# Substitutions in a minibinder against a tail assembly chaperone

The target is a tail assembly chaperone from Gammaproteobacteria.

Target sequence: MAKTPKSKETQKASTTQEDSNTPEVPKPTKVSLLDVKAGSLVSEIRDDTVSFYHNGEEFEVDIRIKQLPFEVTDDLHKRMNNKEDVTFEWISKALVDDKGDRLFTEQQVRDTFVQAMGSAIFDKVWGLDNIKKAVEKEAAKKKKVS

Starting binder sequence: GAIEEAKEYLDSGENPHFAIINAIEYIIIAIENGDDDEEIFKEAREYFKKALKKATGLSDSLKELIKKAIELLQ

The two are predicted to dock like this:
């Protein structure tokens, strides 16, 4: 009886089963330290669409967000902890154009963003969606155990 | 550690956006590291519930994240 119970295999296709009690804990993507040393993670640029309301009207803006390295984000977090307002600087470092170059200076962010847009973009920039995914992953672990 | 950093933000009461963001991030880091502190998680739930009741100045996306964080810490 040396049957490995791999029926169904390890399914990771979690696309259309959201309305059941099916666990959706995705398997981690493996990355090599050589790829990390070459900057694979910090070279990642993601496209996103941000929605916000301004004067009762809904707007959408497409943005490109560059993954900042840990030293930069760690510094920004520590300065925020020391009550420095780093929002405009953080946005200016993370938003990039089609070539991956910074799209805005910090002053341009200060001068041209309305509050609702700045707030919504900052949520995407510092990684709100990544924290949402982390919360959902931990919640899925609890549902799987219970 | 991440728990001590989270506690600093939970106790501060200053600039709710920055404090809330930092508290959530450090709590998630603590959970990911397996750093289990029931007293801090209870304090975090209460802090986040108060933040939702204020309602002013929080983006809709942040409010949804706070609700999910409360559910996670149940």

None of these binders was made or tested, so all structures and binding effects are predictions.

## E25Q + S59Q

Binder E25, in helix 2, rests against target I131, while the binder's loop residue S59 hydrogen-bonds to target D123. The mutant is predicted to behave as a weaker binder than the starting design, which remains the baseline. No reliable pose emerges. A longer side chain at 59 may misplace the hydrogen bond, but either substitution could be responsible.

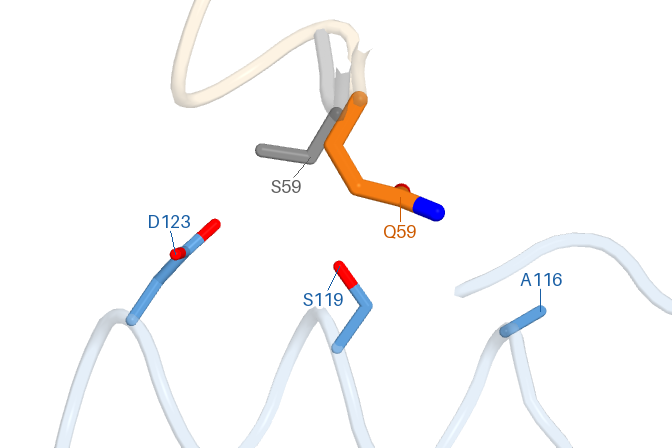
S59Q laid onto the earlier pose near target A116, S119 and D123, with the old side chain gray, the new one orange and target residues blue. These views use one predicted model apiece and draw its polar contacts as dashes; some don't hold up in repeat predictions, and the text doesn't count them.

## E14I + E25R

The binder's loop residue E14 forms a salt bridge with target K83, and binder E25 touches target I131. With both replaced, the binder is expected to bind about as strongly, and the baseline stays. I14 still lies against K83, while R25 reaches target W126 as well as I131. The salt bridge may be dispensable, or the two effects may cancel.

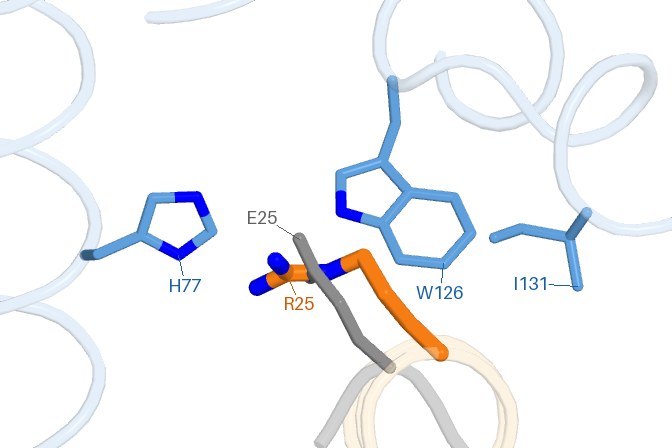
E25R near target H77, W126 and I131.

## F18E + K68N

Binder F18, in helix 2, contacts target M80, and binder K68, in helix 4, pairs with target E136. Once both are substituted, the predicted grip is looser than the baseline's. The pose is uncertain. Placing a charge beside methionine and removing a salt bridge are both plausible costs.

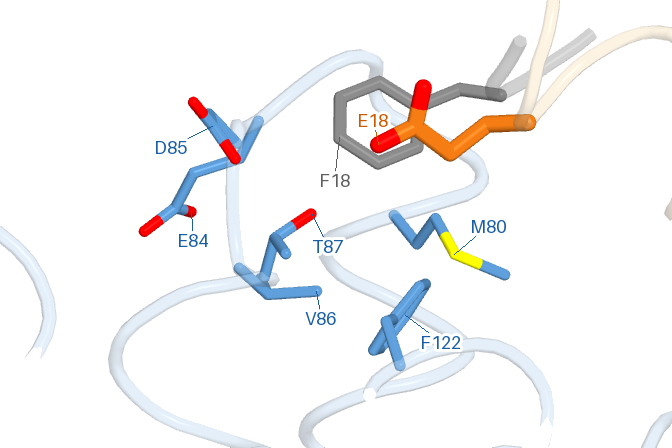
F18E near target M80, E84, D85 and F122.

## E32D + L65Q

Binder E32, in helix 2, only grazes target E138, whereas binder L65, in helix 4, nestles among target L128, I131, K132 and V135. Predicted affinity falls below the baseline's, and the mutant has no dependable pose. A polar amide probably suits this largely hydrophobic patch poorly, although L65Q is not isolated.

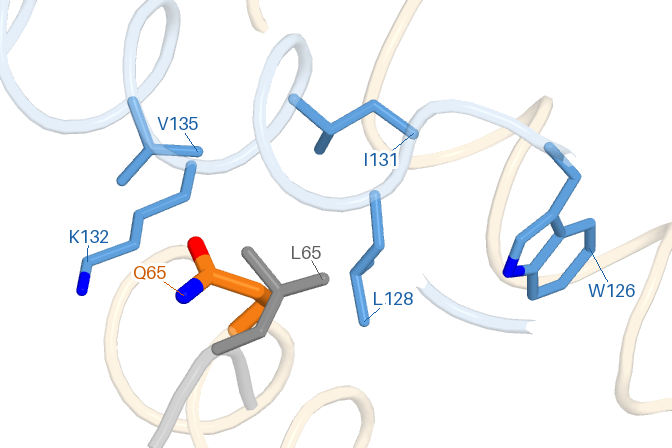
L65Q near target L128, I131, K132 and V135.

## S61L

Binder S61, in helix 4, makes only glancing contact with target L128 and K132. The prediction for S61L is a better binder, and it becomes the baseline. Leucine fits against target K124, L128 and D129. Contacts also appear between binder L62 and target L128, binder S59 and target A120, and binder I28 and target E138. The larger nonpolar side chain probably covers surface that serine leaves unfilled.

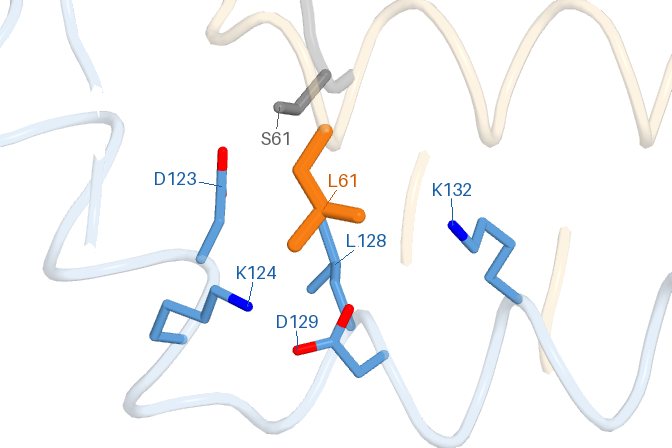
S61L near target K124, L128, D129 and K132.

## I21R on the S61L baseline

Binder I21, in helix 2, lies against target W126 and L128. Against the baseline, I21R is predicted to leave a poorer binder. Arginine keeps these neighbours and adds target I131, but binder H17 loses its hydrogen bond to target D123, and binder L61 leaves target K124. A long, charged side chain seems to fit this hydrophobic site at the expense of surrounding contacts.

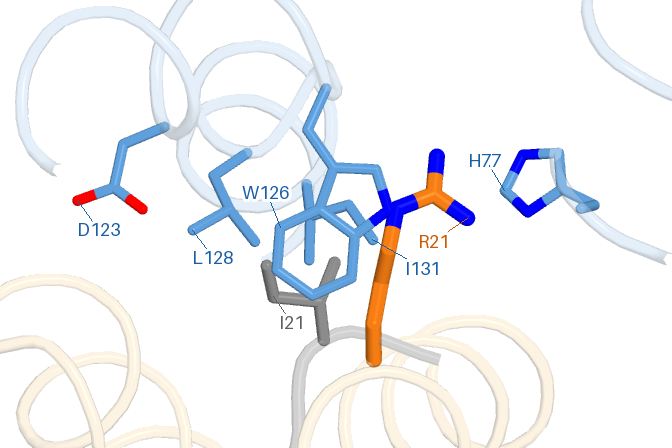
I21R near target D123, W126, L128 and I131.

## I21R + E25R

Binder I21 and E25, a helical turn apart, cover target W126, L128 and I131. The double mutant behaves as a weaker binder in the prediction. R21 contacts target F122 and W126 and forms a salt bridge with D123, while R25 only skims the surface. Binder H17 again loses its bond to D123, so the new ion pair may merely displace an existing interaction.

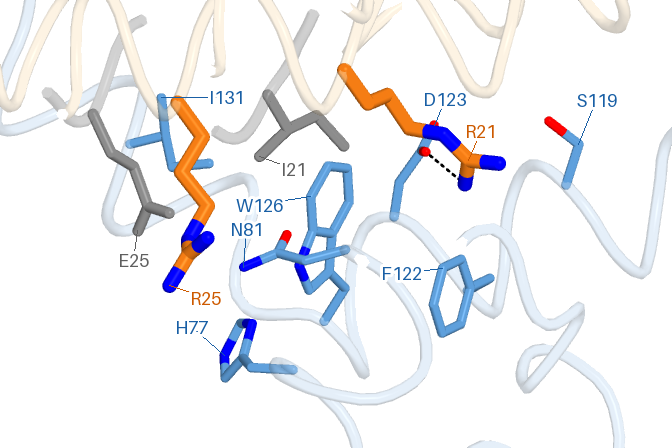
I21R + E25R near target F122, D123, W126 and I131.

## E25R

Binder E25 touches target I131 in the baseline. If it alone becomes arginine, the binder is expected to bind less strongly. R25 settles on target W126 instead, and binder E64 loses its salt bridge to target K132. The cost may lie in this rearrangement, and its absence with E14I + E25R suggests that context matters.

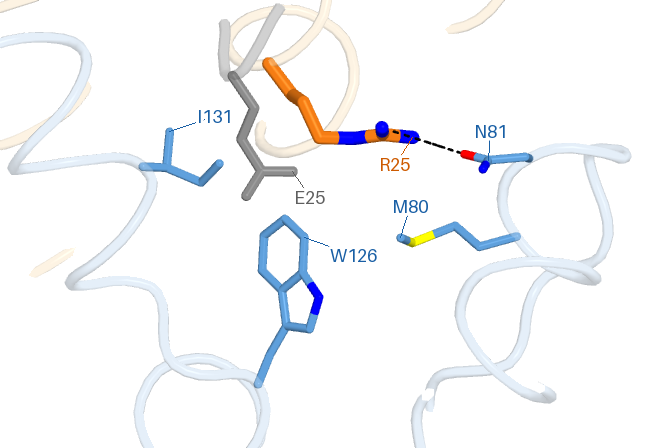
E25R near target M80, N81, W126 and I131.

## I21R + N22V

Binder I21 and N22 both contact target W126, and I21 also meets target L128. Once both are replaced, the modelled grip is far looser than the baseline's, with no trustworthy pose. Valine, which is poorly suited to helices, may compound the known cost of arginine at 21.

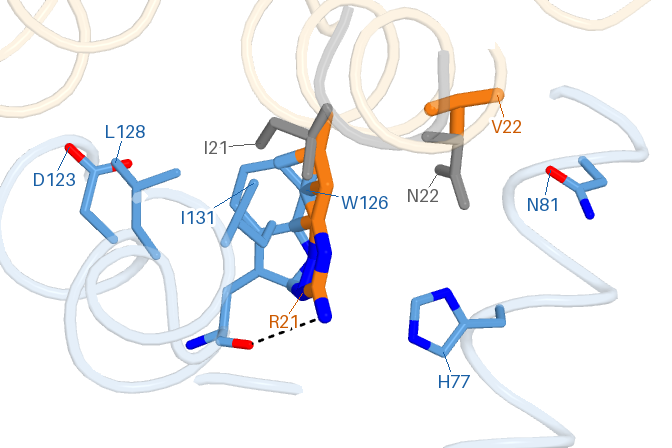
I21R + N22V near target H77, N81, W126 and L128.

## N15Q + E25R

The binder's loop residue N15 has no lasting target contact, while binder E25 sits against target I131. Predicted affinity decreases relative to the baseline. Q15 stays clear of the target and R25 hydrogen-bonds to target H77, but binder F18 leaves target W126, and binder I28 leaves target A134 and E138. The new bond apparently fails to repay the lost packing along helix 2.

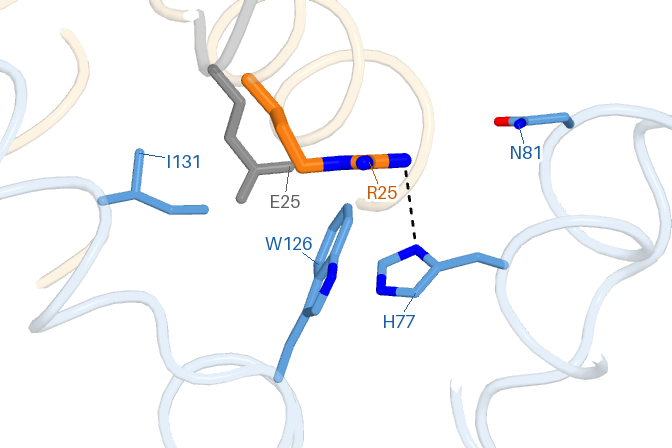
E25R near target H77, N81, W126 and I131.

## N15Q

Here binder N15, which does not steadily engage the target, is replaced alone. The prediction is essentially no change in binding, and the baseline stays. Q15 likewise finds no partner, and contacts lost elsewhere, including binder L72 with target V135, carry no evident cost. This points to E25R as the liability in the preceding mutant.

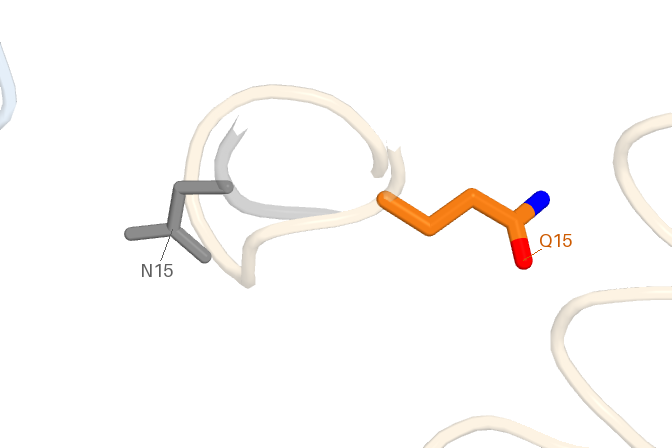
N15Q, with the old binder laid onto the new pose and no target residue close enough to draw.

## Y9T + E25V

Binder Y9, in helix 1, brushes target N81 in this baseline, and binder E25 contacts target I131. The pair is predicted to leave a much poorer binder, whose placement is uncertain. Both new residues are β-branched and may destabilize their helices, but the contacts cannot explain the size of the loss.

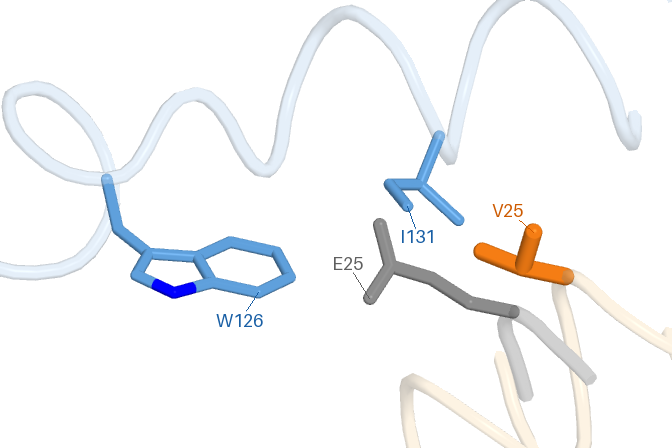
E25V near target W126 and I131.

## G1S + E32Q

Binder G1 has no stable target contact, and binder E32 sits close to the like charge of target E138. The mutant is predicted to behave as an improved binder and becomes the baseline. Q32 lies against E138 and hydrogen-bonds to it, while binder I28 and I31 lose contact with that residue. S1 remains unengaged. Exchanging repulsion for a hydrogen bond is the likeliest explanation, although neither substitution is tried alone.

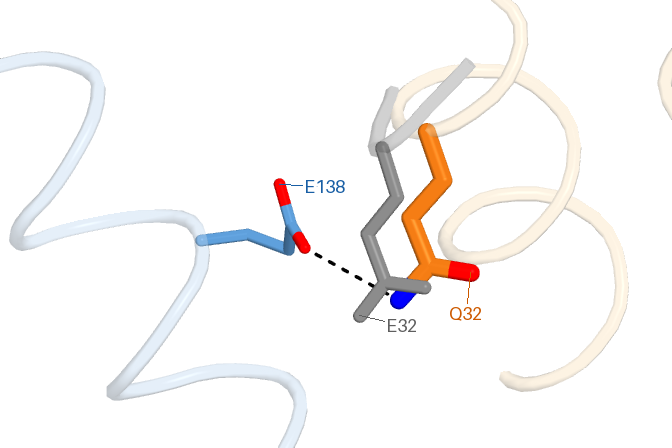
E32Q beside target E138.

## I21R on the G1S + E32Q + S61L baseline

Binder I21 still rests on target W126 and L128. If it becomes arginine here, binding is expected to be far weaker. R21 keeps both neighbours, but the bond from binder H17 to target D123 disappears again, as does the contact of binder N22 with W126. Packing gained elsewhere does not compensate, supporting the inference that arginine disrupts this hydrophobic site.

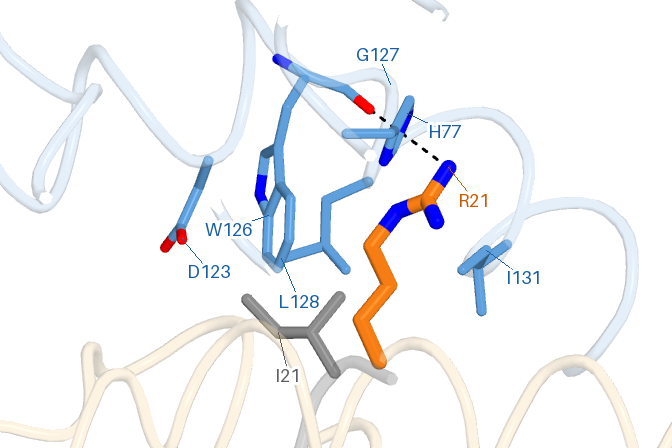
I21R near target D123, W126, L128 and I131.

## G57D + L65P

The binder's loop residue G57 lies at the fringe of target Q115 and S119, and binder L65 contacts target L128, I131 and K132. With both substitutions, the predicted grip is much looser than the baseline's, and no credible pose results. Proline probably distorts helix 4 while removing leucine's packing, and losing a flexible glycine may also strain the loop.

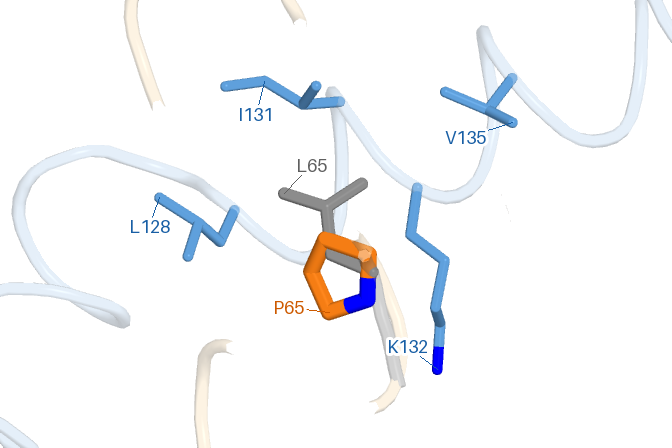
L65P laid onto the earlier pose near target L128, I131, K132 and V135.

## F18N + S59T

Binder F18 touches target M80, while binder S59 contacts target A120 and hydrogen-bonds to target D123. Predicted affinity increases, making this mutant the baseline. N18 meets both M80 and target W126, and T59 keeps the D123 bond while resting on target S119. Binder H17 gains packing with target F122 and W126, and binder E25 hydrogen-bonds to W126.

A smaller, neutral residue at 18 may let helix 2 settle closer, and threonine retains the short hydroxyl that glutamine lacks. Their contributions cannot be separated.

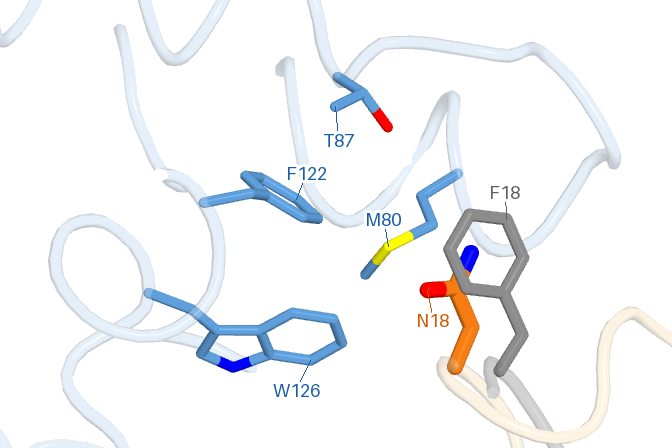
F18N near target M80, T87, F122 and W126.

## N22V + E25R

Binder N22 contacts target W126. Binder E25 now hydrogen-bonds to W126, touches target I131 and forms a salt bridge with target K12. The prediction is no appreciable change in binding, so the baseline stays. The pose shifts: V22 meets target M80 and N81, R25 hydrogen-bonds to target H77, and binder H17 leaves target F122 and W126. The gains and losses apparently balance.

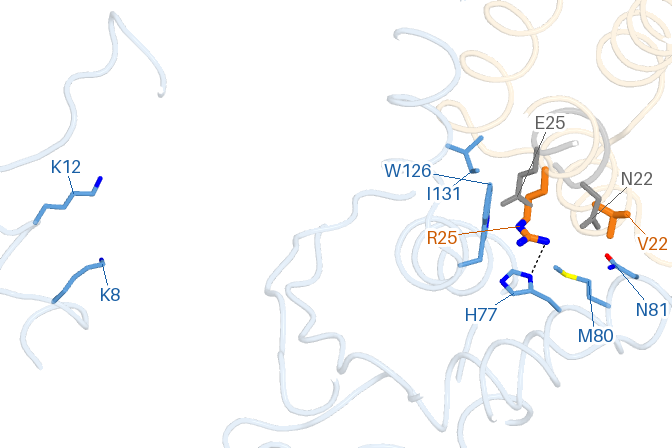
N22V + E25R near target K12, H77, M80, N81 and W126.

## E25R + G57N

Binder E25 links target K12, W126 and I131, whereas binder G57 has no persistent partner in this baseline. The pair is predicted to leave a far poorer binder. R25 retains only I131, N57 scarcely reaches target Q115, and binder H17 loses target F122 and W126. Reversing the charge probably forfeits useful interactions without the compensation seen alongside N22V, though G57N may contribute.

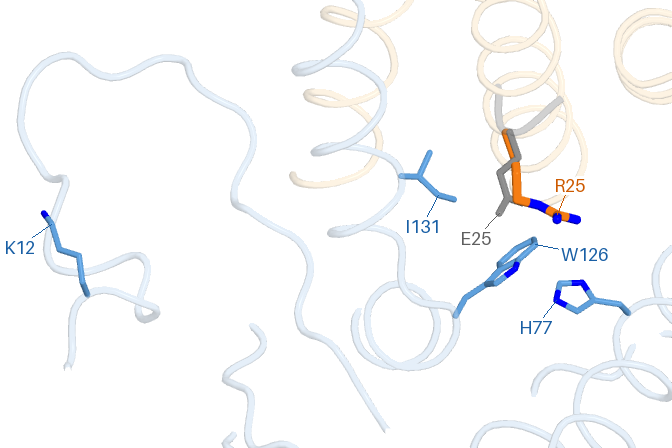
E25R near target K12, H77, W126 and I131.

## I21R + G57N

Binder I21 sits on target W126 and L128, and binder G57 makes no sustained contact. The mutant behaves as a severely compromised binder in the prediction, and the baseline stands. R21 forms a salt bridge with target D123 and N57 hydrogen-bonds to target Q115, yet binder H17 loses target F122, D123 and W126. Arginine again appears to displace the histidine, while the share due to G57N is unknown.

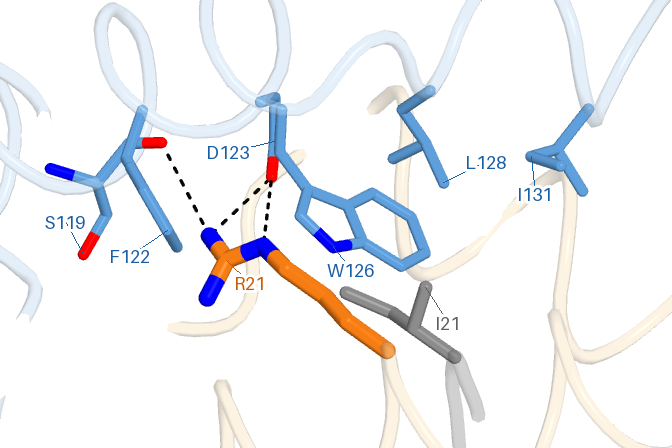
I21R near target F122, D123, W126 and L128.

## The final design

The best design carries G1S + F18N + E32Q + S59T + S61L. It is predicted to bind far better than the starting design, with a confidently modelled interface.

Final binder sequence: SAIEEAKEYLDSGENPHNAIINAIEYIIIAIQNGDDDEEIFKEAREYFKKALKKATGLTDLLKELIKKAIELLQ

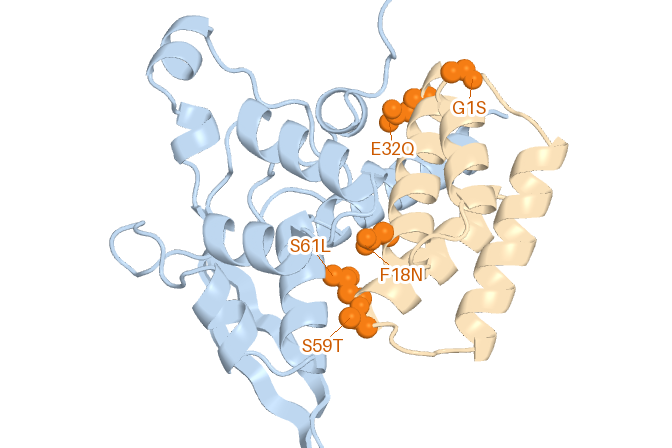
The final complex, with the target pale blue, the binder pale orange and the side chains that differ from the start as orange spheres.

## What the target wants from a binder

The predictions favor nonpolar side chains from helices 2 and 4 over target W126, L128, I131 and V135, supplied by binder I21, I28, L61, L62, L65 and L72. The clearest evidence concerns leucine at 61 and isoleucine at 21, where single substitutions isolate the effect.

Around this core, they favor well-placed polar groups: binder H17 and T59 at target D123, binder E25 at target K12 and W126, and binder Y9 at target N81. Neutral amides at binder 18, beside target M80, and at binder 32, facing target E138, also appear suitable, though each is supported only as part of a pair.

The predictions argue most consistently against arginine at binder 21, even when it gains a salt bridge. Arginine at 25 is at best neutral, and paired substitutions caution against glutamine or proline at 65 and against replacing G57. A new contact appears to help only when the surrounding interface can accommodate it.